# Substitutions in a minibinder against a probable molybdenum cofactor guanylyltransferase

Target, from Leeuwenhoekiella: MTETLKNNIPAYILCGGRSLRMGQDKGLVTLQKGEFITHIISTLKPITDSIVLITENEEYSRFGLPVIQDVYPEKGPLGGIHAALQHTEESQILVFSCDIPLLKSYVIRELIRFKNSADIVFAKTEKRWHPLIGIYPKGLLSEVEENLNQNKLRLIDFIKEHKYKAVNFIDDAAFTNINTPEILARVEKNLV

Starting binder, 64 residues: DEELQDLLEFFYYYAGPEYYNRAERLYDAGYENGDPDAAIEAMERIIEDSPDNLEASYAEYQSQ

Co-folded model of the target and the binder:
Amino acid sequence: MTETLKNNIPAYILCGGRSLRMGQDKGLVTLQKGEFITHIISTLKPITDSIVLITENEEYSRFGLPVIQDVYPEKGPLGGIHAALQHTEESQILVFSCDIPLLKSYVIRELIRFKNSADIVFAKTEKRWHPLIGIYPKGLLSEVEENLNQNKLRLIDFIKEHKYKAVNFIDDAAFTNINTPEILARVEKNLV
Amino acid sequence: DEELQDLLEFFYYYAGPEYYNRAERLYDAGYENGDPDAAIEAMERIIEDSPDNLEASYAEYQSQ
Repeated sequence: MTETLKNNIPAYILCGGRSLRMGQDKGLVTLQKGEFITHIISTLKPITDSIVLITENEEYSRFGLPVIQDVYPEKGPLGGIHAALQHTEESQILVFSCDIPLLKSYVIRELIRFKNSADIVFAKTEKRWHPLIGIYPKGLLSEVEENLNQNKLRLIDFIKEHKYKAVNFIDDAAFTNINTPEILARVEKNLV
Repeated sequence: DEELQDLLEFFYYYAGPEYYNRAERLYDAGYENGDPDAAIEAMERIIEDSPDNLEASYAEYQSQ
């Protein structure tokens, strides 16, 4: 039996803004008995003791976790990654979006096994890359800042400019981004 | 709906926040009007007309 291992790698969750199509902040949308953010926190707790939320929405304070904001507001996911890298005292961080509530611990543990294979390590399936299921290095903080200052904000372009490893997974429900009410309804139907 | 979600993900990761915000507004308008095809068409025109070579990026996104 493999023991559950806790790590020193802190986790940062990029919490979404308000969405008309979802009816509220994306991370606060309910799936079954819990909000997206609660599902993700629950998946992370056996892996790391350091979970931080990145958001300007004060409602997230009720989850009892540290909350920080982007230093470079409105700069997309690279701004969130920057805030995380600036905040951390560790050499590497885990980064997650808040729209993947079905994420499983085995995905994160596999990424951690590859953490030294490249500068940036993230999940992929046969369908697509998942850059916000990944590991980012504090050593790239100044390069992230340079991109932000130059308004070079495309996360995929940033990743391709550095040494990266896209770790392959079989596509399943764990990798479903839930960004529309129709996808939410389909996921809820399938979880019966 | 999956096409709309795929377009929003493309804009978020490949195009940057300014394009993503435009795409999100088009989605919301299509949702309010019950016309998702109009939203899809409008997002596709952003990709086609962009001076920032979004057509090449979208082709890459679709081939992954």

The site combined a nonpolar patch (target P77, P131, L132, L155, I156) with polar loops around R21, R154 and N179. Binder helix 1 lay across the patch, with helices 2 and 4 contacting its surroundings. All structures and binding outcomes here came from prediction, and none was measured.

## 1. A15→V

Binder A15, in helix 1, hydrogen-bonded through its backbone to target R154. With valine, computed binding went down sharply. No reliable pose emerged; a branched side chain may have crowded this position or distorted its backbone.

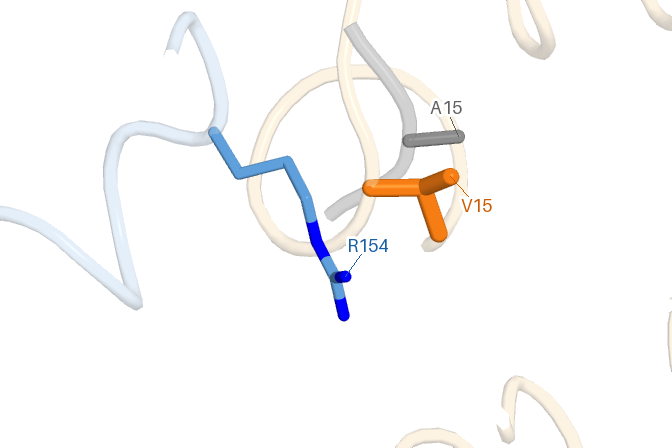
A15→V beside target R154, with the old side chain gray, the new one orange and target residues blue. Here and below, any dashes link polar atoms that lie close in one sampled model; the text follows the consensus of the predictions, so the two can differ.

## 2. A15→S and E32→D

Binder A15 held the bond to target R154, while E32 in helix 2 grazed target L20. The pair ranked far worse. S15 only brushed R154, D32 had no consistent contact, and binder Y20 lost its hydrogen bond to target K26. Losing the R154 bond was a plausible cause, though neither substitution was tested alone.

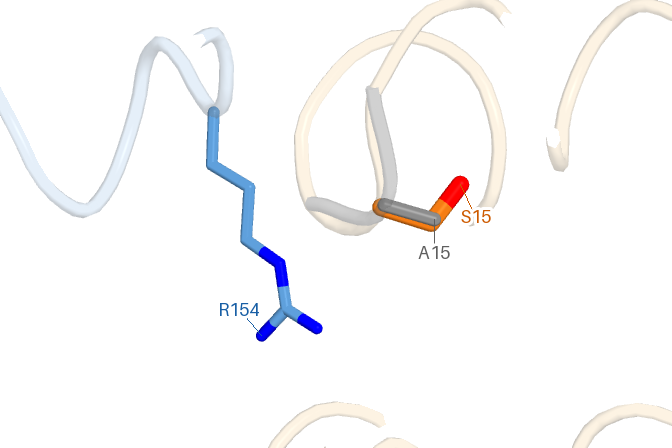
A15→S beside target R154.

## 3. Y14→Q and A15→S

Both original residues made backbone hydrogen bonds to target R154, and Y14 also packed against target I156. The variant was computed to be strongly unfavorable. Its placement was uncertain, but glutamine would offer I156 less nonpolar surface, and serine may again have disturbed position 15.

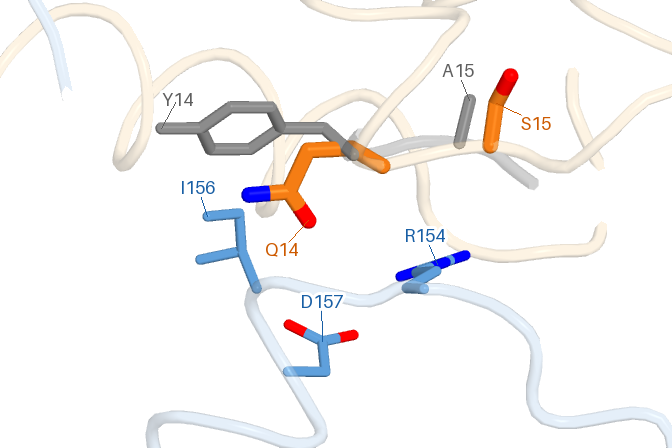
Y14→Q and A15→S near target R154, I156 and D157.

## 4. Y61→F

Binder Y61, in helix 4, hydrogen-bonded to target R128. Removing its hydroxyl was computed to be favorable, and the variant became the working design. F61 only skimmed target K127 and R128. Binder Q64 gained a hydrogen bond to target W129, while binder D52 lost one to target R154. These contacts did not clearly explain the gain.

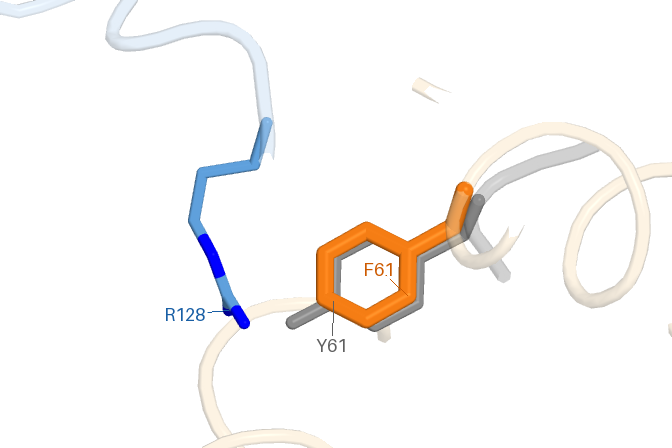
Y61→F beside target R128.

## 5. Y13→F

Binder Y13 packed against target P131, L132, L155 and I156, with backbone-to-backbone hydrogen bonds to the last two. Computed binding was essentially unchanged, so tyrosine stayed. F13 kept all those contacts, suggesting the hydroxyl contributed little, although binder Q64 lost its bond to target W129.

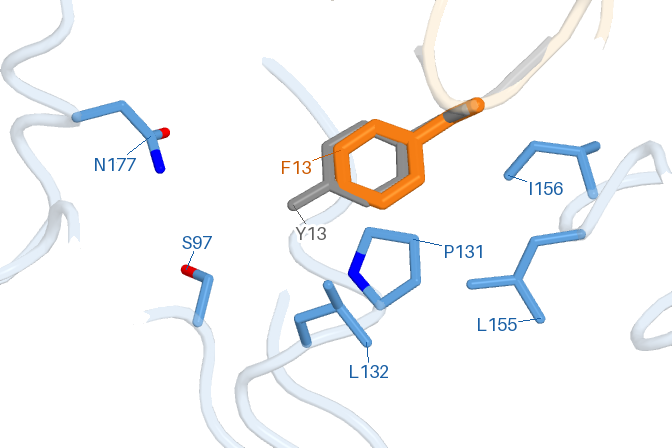
Y13→F among target P131, L132, L155 and I156.

## 6. Y12→W and Y20→D

Binder Y12 rested on target P77 and L132, and Y20 in helix 2 hydrogen-bonded to target K26. Computed binding fell steeply, leaving no dependable pose. Tryptophan may have been too bulky, or aspartate too short to replace tyrosine; the two effects could not be separated.

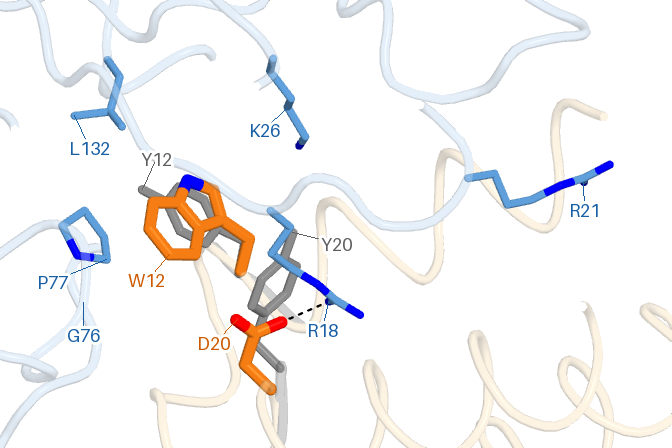
Y12→W and Y20→D near target R21, K26, P77 and L132.

## 7. P17→Y

Binder P17, at the start of helix 2, sat against target K75, G76 and L153. Tyrosine ranked far worse, and the complex could not be placed with confidence. Proline's compact, rigid ring probably both started the helix and fitted close to the target's glycine.

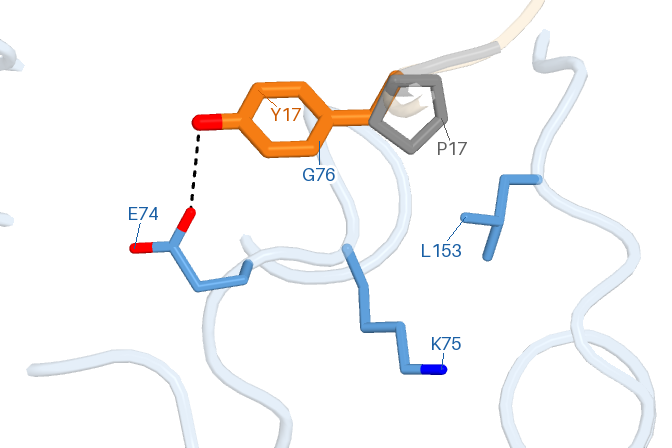
P17→Y near target K75, G76 and L153.

## 8. Q5→N and Y13→L

Binder Q5 hydrogen-bonded to the backbone of target N177 and N179 and packed on N179 and I183; Y13 covered the nonpolar patch. Computed binding went up, and both substitutions were carried forward.

N5 added a bond to the backbone of target T180. L13 retained packing on target P131 and L132 and both backbone bonds, but no longer packed on L155 or I156. Binder D52 regained its bond to target R154, while binder E9 lost a salt bridge to target R128. The shorter amide may have fitted the loop better, though neither substitution was isolated.

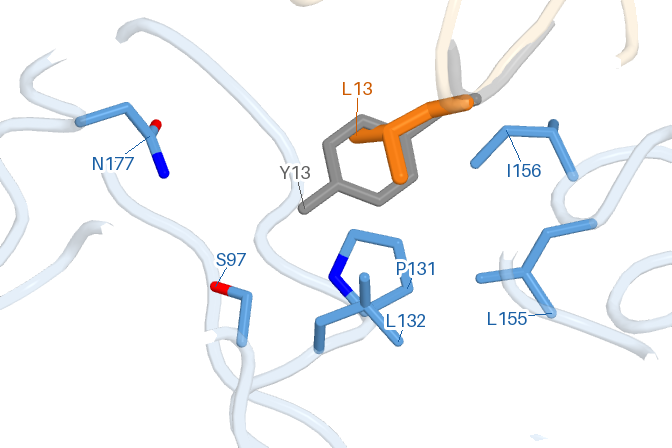
Y13→L among target P131, L132, L155 and I156.

## 9. P36→L

Binder P36, in helix 3, had no consistent target contact. Leucine ranked about level and was not kept. It just reached target E182, probably too peripheral a contact to matter.

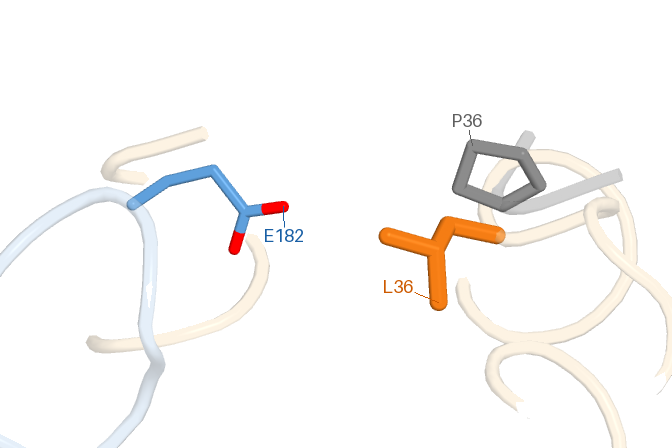
P36→L near target E182.

## 10. E24→Y and D52→Y

Binder E24 in helix 2 formed a salt bridge with target R21; loop residue D52 formed one with target R154, plus a backbone hydrogen bond. Together the tyrosines were computed to be unfavorable. Y24 only grazed target L20, M22 and K26, and Y52 kept just the backbone bond. The rings apparently failed to compensate for the lost charge pairing, with each position's share unresolved.

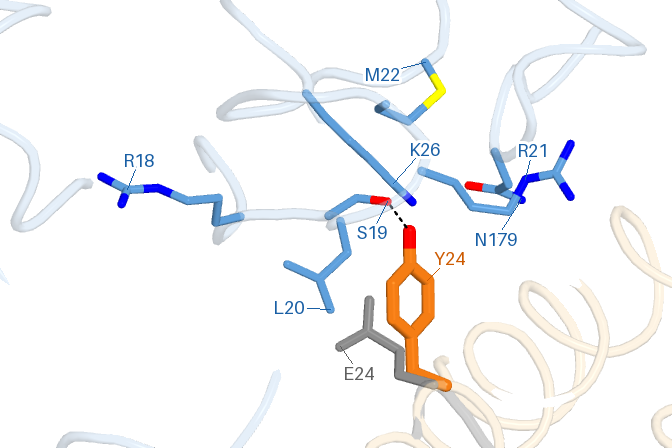
E24→Y near target L20, R21, M22 and K26.

## 11. E2→R and E32→W

Binder E2, in helix 1, paired with target R186, and E32 brushed target L20. Computed binding held steady, and the working design stood. R2 packed on target I183 and R186, perhaps offsetting the repulsion between arginines. W32 remained marginal to the interface.

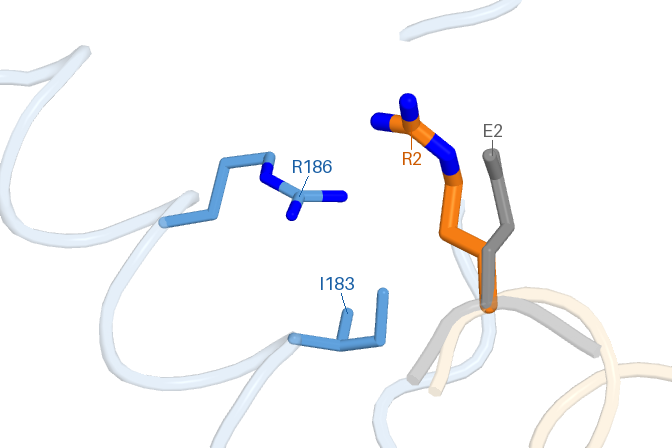
E2→R beside target I183 and R186.

## 12. E2→D and L8→A

Binder E2 made the salt bridge to target R186, and L8 in helix 1 packed on target R21. This variant ranked far worse. D2 kept the bridge and packed on target I183, whereas A8 merely touched target N179. Lost leucine bulk was the likelier cause, though it was not tested separately.

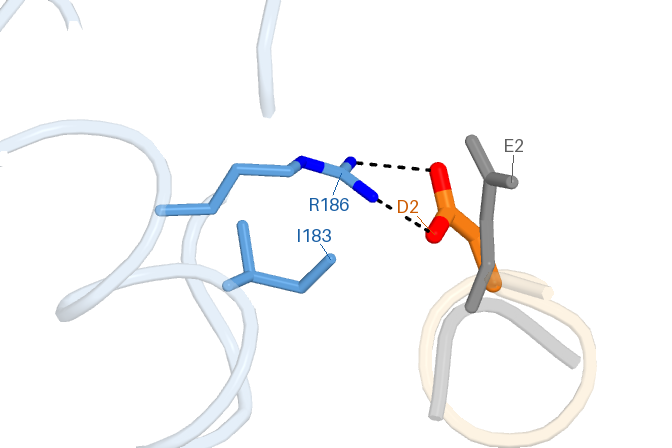
E2→D beside target I183 and R186.

## 13. E24→S and Y27→R

In helix 2, binder E24 paired with target R21, and Y27 packed on target R21 and T180. The variant ranked better and became the working design.

S24 only brushed target S19. R27 hydrogen-bonded to the backbone of target S19, L20 and N179 and to the S19 side chain, while binder L8 shifted from target R21 to N179. Arginine's long reach and multiple donors plausibly suited these loops, although the gain belonged to the pair. The position 24 salt bridge was evidently dispensable here.

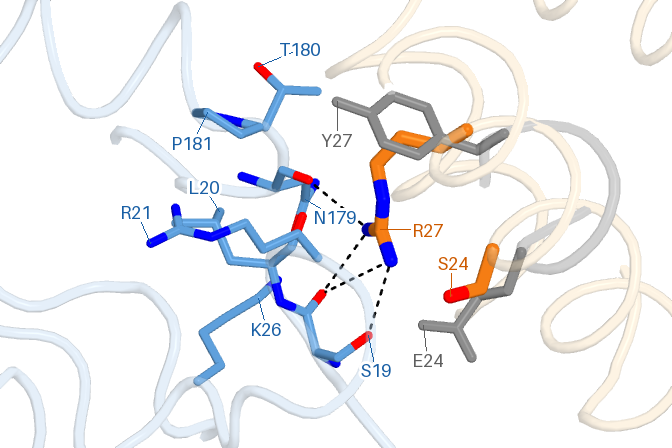
Y27→R and E24→S near target S19, L20, R21 and N179.

## 14. D1→N

The binder's terminal D1 paired with target R186 but also lay against the like-charged E182. Asparagine was computed to be neutral and was not adopted. N1 only skimmed target T180, E182 and I183; removing an attraction and a repulsion together may have cancelled out.

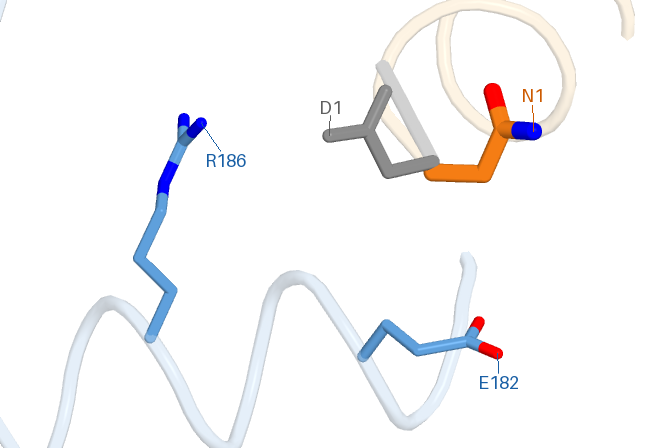
D1→N near target E182 and R186.

## 15. A15→K and R27→H

Binder A15 bonded to target R154, and R27 bridged target S19, L20 and N179. Computed binding went down heavily, with no trustworthy pose. Lysine would bring bulk and positive charge beside R154, and histidine would lack arginine's reach. Either could have been responsible.

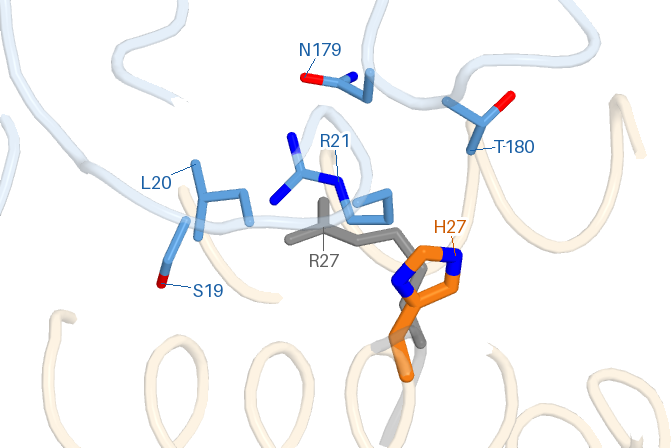
R27→H near target S19, L20 and N179.

## 16. D1→M and R27→Y

Binder D1 contacted target E182 and R186, while R27 linked the two target loops. The pair ranked worse. M1 kept only packing on E182, and Y27 returned to target R21 and T180 without arginine's hydrogen bonds. Since removing the charge at position 1 had been neutral before, losing R27 was the more probable cause.

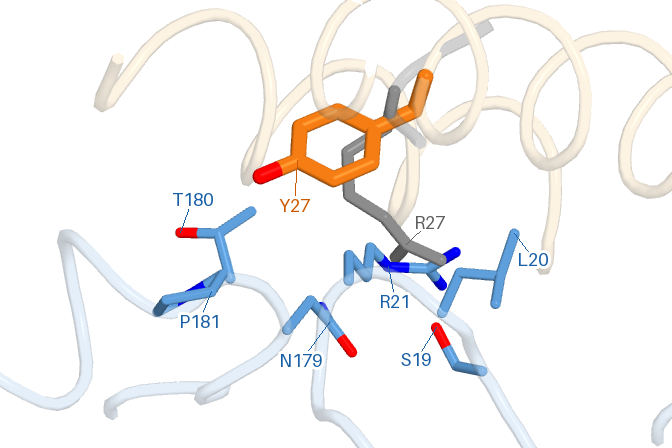
R27→Y near target S19, L20, R21, N179 and T180.

## 17. G16→F and Y31→W

Binder G16, in the turn between helices 1 and 2, grazed target L153 and R154; Y31 packed on target T180 and P181. The variant was computed to be highly unfavorable. W31 lay against target R21 and P181. F16 took over target K75 and G76 from binder P17, and binder A15 lost its bond to target R154. The phenyl ring probably displaced the turn, though tryptophan may have contributed.

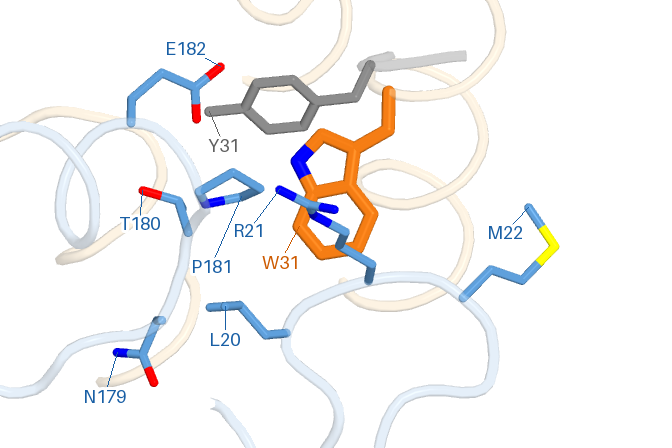
Y31→W near target R21, T180 and P181.

## What the predictions favor

The best design came from variant 13 and carried Q5→N, Y13→L, E24→S, Y27→R and Y61→F. It ranked far better than the start, with a confidently predicted interface.

Final sequence: DEELNDLLEFFYLYAGPEYYNRASRLRDAGYENGDPDAAIEAMERIIEDSPDNLEASYAEFQSQ

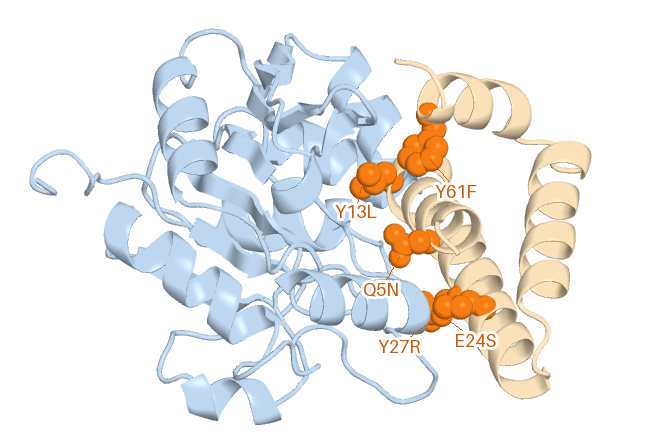
The final complex, with the target pale blue, the binder pale orange and side chains that differ from the start as orange spheres.

The predictions favored hydrophobic side chains on the target's P77, P131, L132 and I156 patch, supplied by binder Y12, L13 and Y14. Position 13 accepted tyrosine, phenylalanine or leucine, always keeping its backbone bonds to target L155 and I156. Beside the patch, they favored a compact A15, G16, P17 turn against target R154, K75 and G76.

The target's polar loops appeared to suit hydrogen-bond donors: a short amide at binder 5 for N177 to T180, and arginine at 27 for S19, L20 and N179, with leucine at 8 packing nearby. Phenylalanine was preferred to tyrosine at 61. Acidic binder residues 6, 9, 52 and 60 paired with target R128, R18, R154 and K160, though none was tested alone. Positions 1, 2, 32 and 36 looked more tolerant.

The clearest thing to avoid was enlarging the turn: every variant altering positions 15 to 17 was computed to be strongly unfavorable. Paired substitutions also argued, less directly, against shrinking L8 or replacing Y12, Y14, Y20 or R27.